Q: The target is bacterial ferrous iron transport protein A: MQKPCQSETCNVCQSPSTCALNTLGIGCRGNVVSVSGDSEVRRRLLEMGFCNGATVEVIRRAPLGDPIEFRLRGYHLSLRGEQAKHVTIAQT

The starting nanobody, numbered sequentially along its chain, is: QLQLVESGGGLVQAGGSMRLSCAASRNIADMLVGWHRQAPGKQRELVAKILGDITAYADSVKGRFTISRDNTKNTVYLQMNSLKVEDTAVYYCAAYDSYRGRTYWGQGTQVTVSS

Folding the sequences together gives this model.
């Protein structure tokens, strides 16, 4: 199974379309549209700042592709791809 | 209803390390917990926060500070390495009660970094 590296990094999302945060390439940015998942997953992601309209940037990926480091509202945080897939973004 | 007590602060030389503890009076495993700091004449700023297995750090401390928790002790830690004079502040622990929309604050612990 191929790890979640994108071959078309900054072109994964296109207007008016959205995509999962785990599919963005390093250096790409997007605005949060929604968060999915069960109630616990959604609550944790929303409380960490993945609210509608928040800007998120992909900073780096660990050597095995997981976890992925993001910048959100001036903070650095890491998510596993399985967590990040629940964040839907519109690429800016 | 929730009490938070910080400890571990003190005087340390630049380049040194220090670990802060935030002990909670009840279970905080499912709460967002953060460390904030306030230097003299400045606004209180978030340093690091933890919720479940997700952690986040301010740009100014990324790579130097590590937030962690021990749920069996209802305690959240802040390991501070490579301390700079700019890290001098009162450090506060905060826990967010999402049900009530309320934040509980500890009384703070002073960290002083000398050159």
């Amino acid at each position: 199974m191929q790890k979640p590296c994108q071959s078309e990094t900054c072109n994964v999302c296109q207007s008016p379309s959205t995509c999962a945060l785990n599919t963005l390439g390093i250096g790409c940015r997007g605005n949060v549209v929604s968060v999915s998942g069960d109630s616990e997953v959604r609550r944790r992601l929303l409380e960490m700042g993945f609210c509608n309209g928040a800007t998120v940037e992909v900073i780096r990926r660990a050597p095995l592709g997981d976890p992925i480091e993001f910048r959100l509202r001036g903070y650095h945080l890491s998510l596993r791809g399985e967590q990040a897939k629940h964040v839907t973004i519109a690429q800016t | 209803q929730l009490q938070l007590v910080e400890s571990g602060g003190g005087l340390v030389q630049a380049g040194g390390s220090m670990r802060l503890s935030c002990a909670a009076s009840r279970n905080i495993a499912d709460m967002l917990v953060g460390w904030h700091r306030q230097a003299p004449g400045k606004q209180r700023e978030l340093v690091a926060k933890i919720l479940g297995d997700i952690t986040a750090y301010a740009d100014s401390v990324k790579g130097r500070f590590t937030i962690s928790r021990d749920n069996t002790k209802n305690t959240v830690y802040l390991q501070m390495n490579s301390l700079k004079v700019e890290d001098t502040a009162v450090y506060y622990c905060a826990a967010y009660d999402s049900y009530r929309g309320r934040t509980y604050w500890g009384q703070g612990t002073q960290v002083t970094v000398s050159s």

A: All structures and binding effects here are computed predictions, so experiments might show something different.

Q: What does Y57M in the binder's CDR2 do?

A: Predicted binding stays about the same, so the starting design remains the running best. Tyr57 hydrogen-bonds to target His76 backbone to backbone, which methionine does too. Binder Asp59 gains packing and a backbone hydrogen bond with target Gly74, without evident benefit.

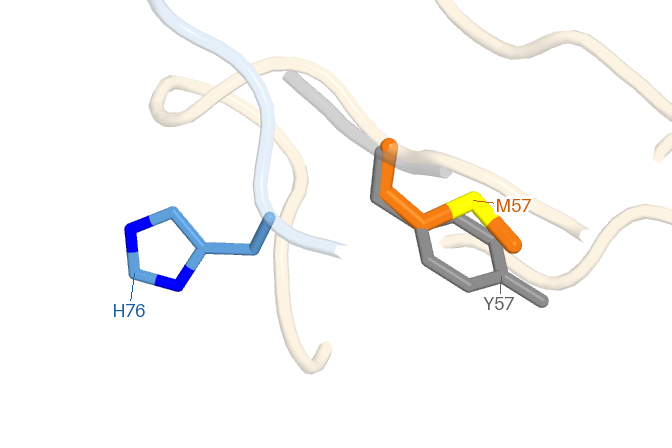
Y57M beside target His76, with the old side chain gray, the new one orange and target residues blue. Dashes in these pictures mark polar contacts in a single prediction; only those that persist from model to model count as bonds in the text.

Q: And G52D, in the same loop?

A: The modelled interaction is essentially unchanged, and Gly52 stays. Glycine only grazes target Arg44, whereas aspartate packs against it and forms a salt bridge, while binder Tyr96 settles against target Glu47. The cost of stripping water from the charges may cancel the gain.

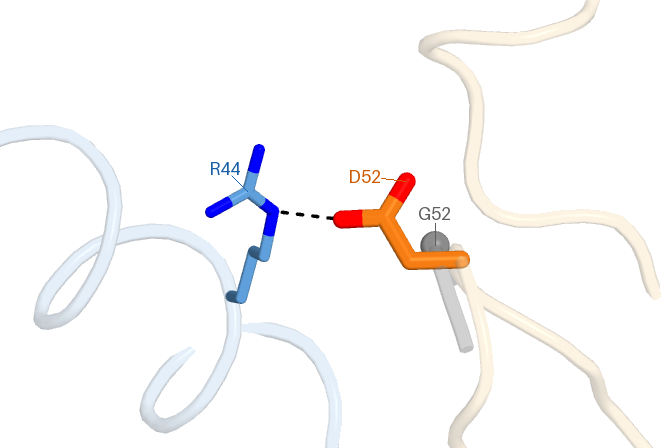
G52D beside target Arg44.

Q: What about L32I in CDR1 with Y96F in CDR3?

A: This variant is a poorer predicted binder and is dropped. Leu32 lightly touches target Glu47 and Met48, and Tyr96 brushes that same glutamate. The variant has no reliable binding geometry, so neither substitution can be singled out.

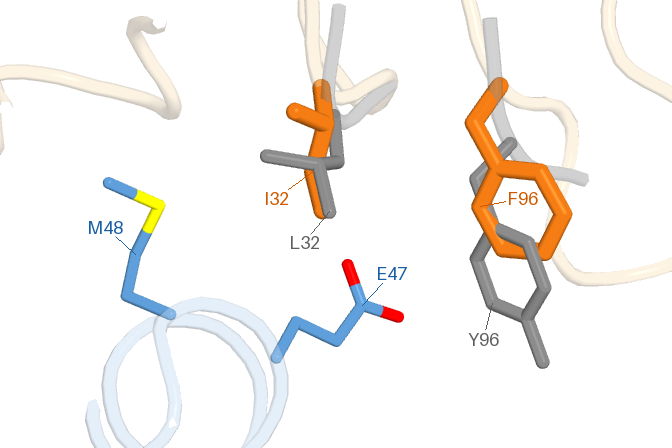
L32I and Y96F with target Glu47 and Met48.

Q: How does Y96K fare?

A: It is predicted to stabilize the complex and joins the running best. Lysine turns a marginal contact into a salt bridge with Glu47, on a target helix. That charge pairing apparently outweighs the loss of binder Ser98's hydrogen bond to the same glutamate.

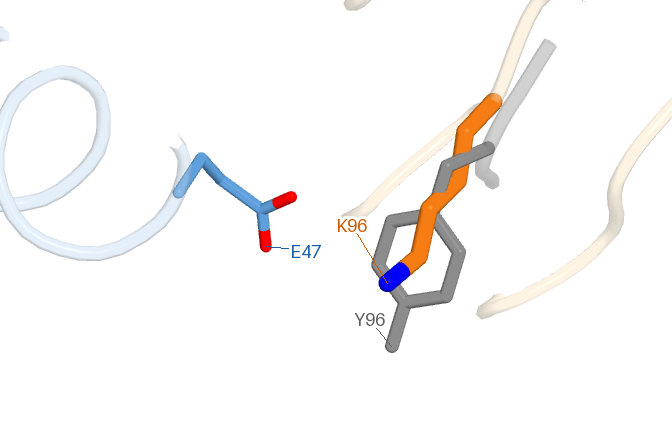
Y96K beside target Glu47.

Q: What if that lysine then becomes serine, K96S?

A: The modelled interaction gets weaker, so Lys96 stays. Short, neutral serine makes no lasting target contact. Binder Ser98 regains its hydrogen bond to target Glu47, which seems a poor exchange for the salt bridge.

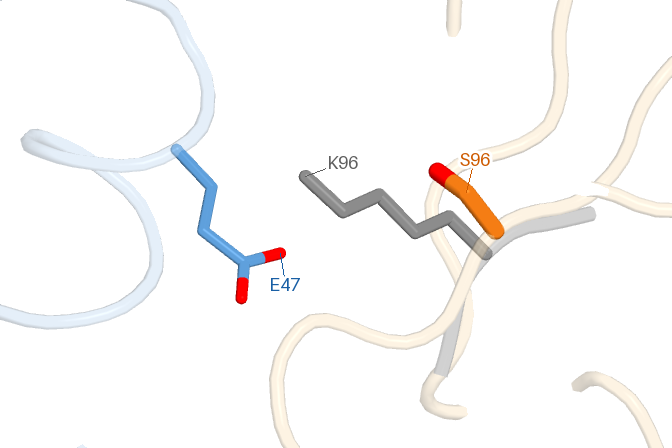
K96S beside target Glu47.

Q: Back in CDR2, what does K49A do?

A: It is predicted to destabilize the complex and is not kept. Lys49 lies against target Met48, which alanine is too short to reach steadily. Losing that packing probably explains the result, although binder Ser98 again bonds to target Glu47.

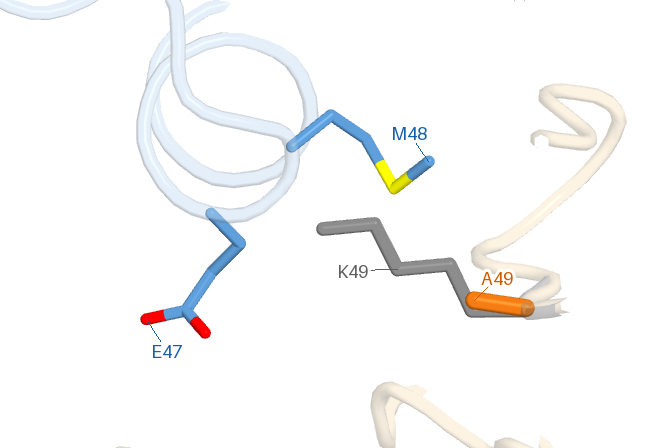
K49A with target Glu47 and Met48.

Q: And tryptophan there, K49W?

A: The variant is a far poorer predicted binder, so lysine remains. Where Lys49 rests on target Met48, a rigid double ring may not fit, though the complex is too uncertain to show new contacts.

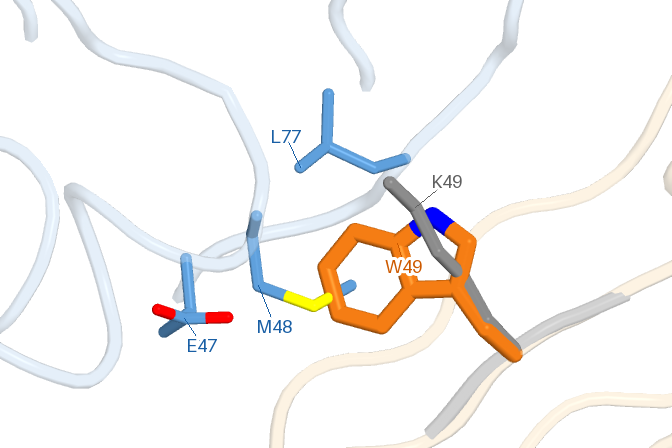
K49W laid onto the earlier design's pose, with target Glu47, Met48 and Leu77.

Q: What about K49Y?

A: The modelled interaction gets much weaker, and Lys49 stays. No dependable pose emerges to replace its packing on target Met48. Taken with alanine and tryptophan, this suggests the site suits a long, slender side chain, perhaps also a positive one.

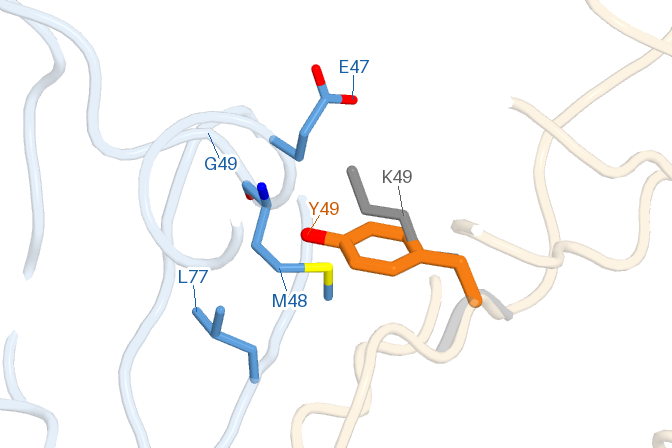
K49Y laid onto the earlier design's pose, with target Glu47, Met48, Gly49 and Leu77.

Q: How does L51H, also in CDR2, turn out?

A: It gives a poorer predicted binder and is discarded. Leu51 packs against target Arg44, Glu47 and Met48. Histidine keeps the first two and hydrogen-bonds to target Arg43 and Glu47, but loses Met48. Binder Lys49 and Ser98 also gain hydrogen bonds, while Lys96 loses its salt bridge. The added bonds apparently cannot repay those losses.

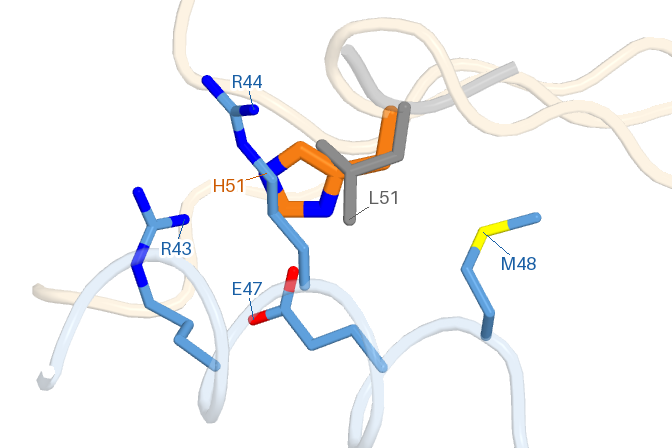
L51H with target Arg43, Arg44, Glu47 and Met48.

Q: What happens with K96H and Y99R together in CDR3?

A: Predicted binding holds level, leaving the running best as it is. His96 gives up the salt bridge to target Glu47, and Arg99 loses tyrosine's packing and hydrogen bond with target Arg43. Binder Ser98 recovers its bond to Glu47, but the contacts do not explain why the losses cost so little.

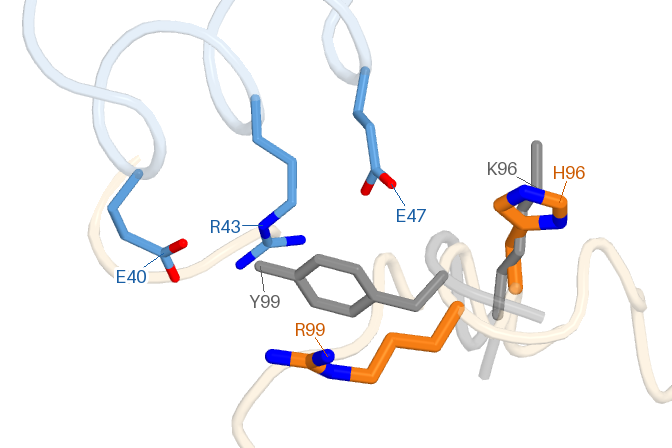
K96H and Y99R with target Glu40, Arg43 and Glu47.

Q: And A56F in CDR2?

A: It is predicted to destabilize the complex greatly, so Ala56 stays. Alanine sits just within reach of target Met48, His76 and Leu77. The variant cannot be placed with confidence, plausibly because there is no room for a phenyl ring.

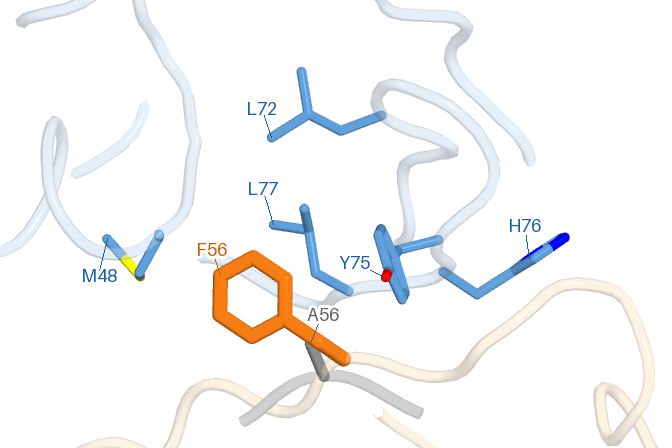
A56F with target Met48, Tyr75, His76 and Leu77.

Q: What does the CDR2 substitution D53R do?

A: The modelled interaction becomes far weaker, and aspartate is retained. Asp53 hydrogen-bonds to target Gln83, while the arginine variant finds no convincing pose. Repulsion from nearby target Arg80 is a likely contributor.

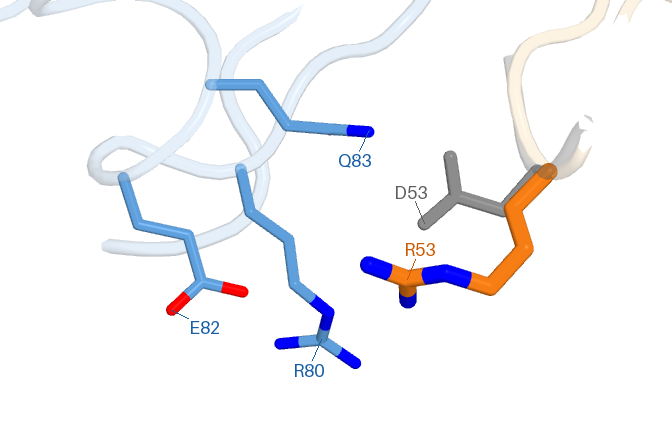
D53R with target Arg80, Glu82 and Gln83.

Q: How about K49F combined with A56M?

A: The pair makes a much poorer predicted binder and is dropped. Lys49 packs against target Met48 and Ala56 skims it, but the new contacts are uncertain. Crowding would fit the earlier results at both positions, though their shares cannot be separated.

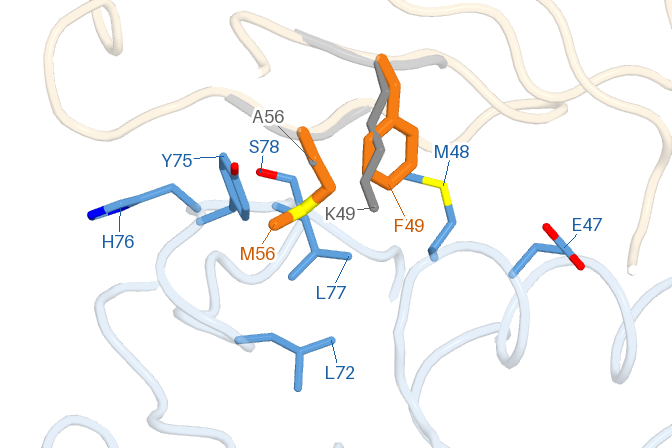
K49F and A56M laid onto the earlier design's pose, with target Glu47, Met48, His76 and Leu77.

Q: And D53N with its neighbour I54Q?

A: Together they are predicted to destabilize the complex severely, and neither is kept. Asp53 bonds to target Gln83, and Ile54 nestles against target Met48 and Leu79. The variant has no trustworthy pose; removing the charge, making a hydrophobic contact polar, or both could be responsible.

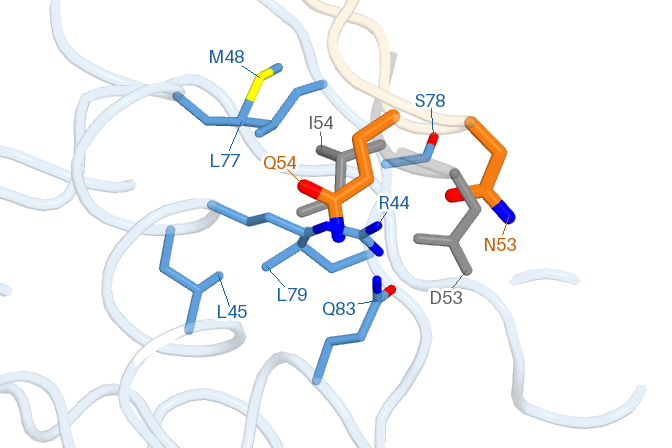
D53N and I54Q with target Arg44, Met48, Leu79 and Gln83.

Q: What comes of L51E plus Y99D?

A: The result is a far poorer predicted binder, so the running best stands. Leu51 covers target Arg44, Glu47 and Met48, and Tyr99 engages target Arg43. The new contacts are unresolved. A carboxylate near Glu47 and Met48 may be unfavorable despite the arginines, but either substitution could be at fault.

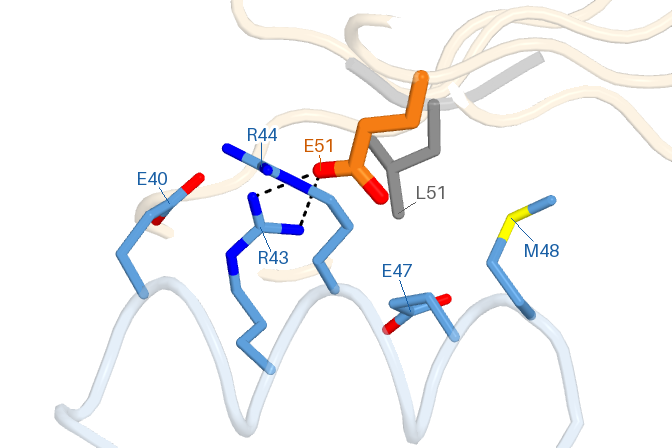
L51E with target Glu40, Arg43, Arg44, Glu47 and Met48.

Q: What about T55S with Y57M, both in CDR2?

A: The modelled interaction gets stronger, and both enter the running best. Ser55, like threonine, only brushes target Met48 and the strand from His76 to Ser78, and Met57 keeps the backbone bond to His76. Binder Asp59 gains packing and a backbone bond with target Gly74, while binder Leu51 slips off Met48. The Gly74 contacts also appear with Y57M alone, which is neutral in the starting design, so the contacts leave this gain unexplained.

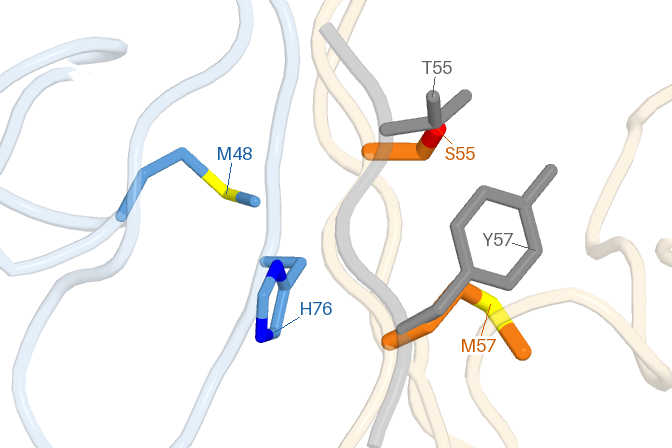
T55S and Y57M with target Met48 and His76.

Q: How does L51I fare on that background?

A: This variant is a better predicted binder and becomes the running best. Isoleucine holds on to target Arg44 and Glu47 and restores packing on Met48. Binder Leu32 now packs against Glu47 and binder Lys49 bonds to its backbone, although binder Asp53 loses a salt bridge to Arg44. Branching closer to the backbone may fit this helix more snugly.

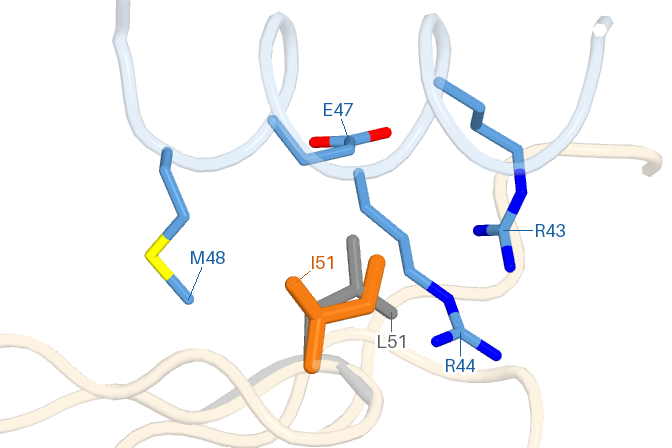
L51I with target Arg43, Arg44, Glu47 and Met48.

Q: And D53I together with Y99N?

A: The modelled interaction gets much weaker, and both are discarded. Ile53 loses aspartate's salt bridge to target Arg80 and hydrogen bond to target Gln83. Asn99 loses only faint contacts with target Glu40 and Arg43, and binder Lys62 ends up near the like-charged target Arg60. Position 53 looks the likelier cause, though it is not isolated here.

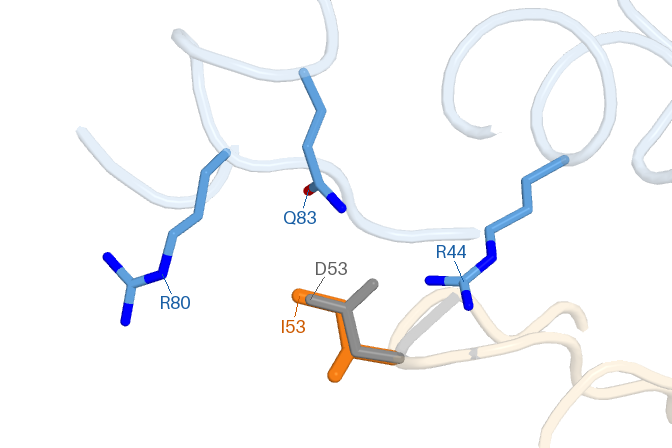
D53I with target Arg44, Arg80 and Gln83.

Q: Which design is best overall?

A: The one carrying L51I, T55S, Y57M and Y96K is a far better predicted binder than the start, with a confidently modelled interface. Its sequence is: QLQLVESGGGLVQAGGSMRLSCAASRNIADMLVGWHRQAPGKQRELVAKIIGDISAMADSVKGRFTISRDNTKNTVYLQMNSLKVEDTAVYYCAAKDSYRGRTYWGQGTQVTVSS

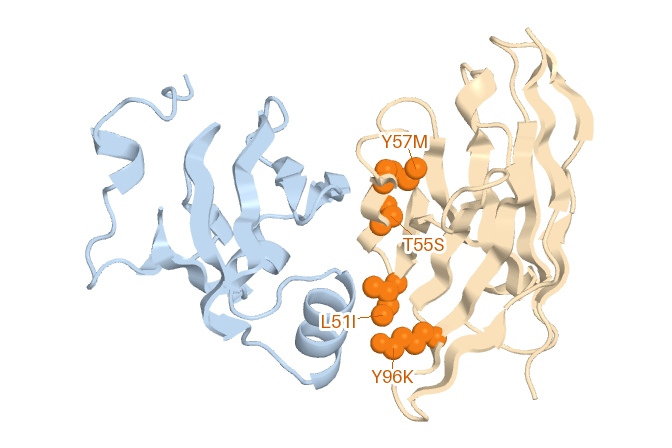
The whole final complex, with the target pale blue, the binder pale orange and side chains that differ from the start as orange spheres.

Q: What does this target want from a binder?

A: The predictions favor close packing around target Met48, bordered by complementary charges. On the binder, that means hydrophobic Ile51 and Ile54, a long, flexible Lys49 and a small residue at 56. Lys96 suits target Glu47, although one double variant does as well without it, and Asp53 suits target Arg80 and Gln83.

Along the target's strand and adjoining loop, binder Met57 and Asp59 make backbone bonds to His76 and Gly74, with Met57 favored in company with Ser55. Binder Asp59 and Lys62 add salt bridges to target Arg71 and Glu69.

The predictions disfavor alanine or aromatic rings at binder position 49, bulk at 56 and polar replacements at 51, as well as every tested variant lacking Asp53. An extra hydrogen bond or salt bridge does not by itself ensure stronger predicted binding, particularly when it displaces existing packing.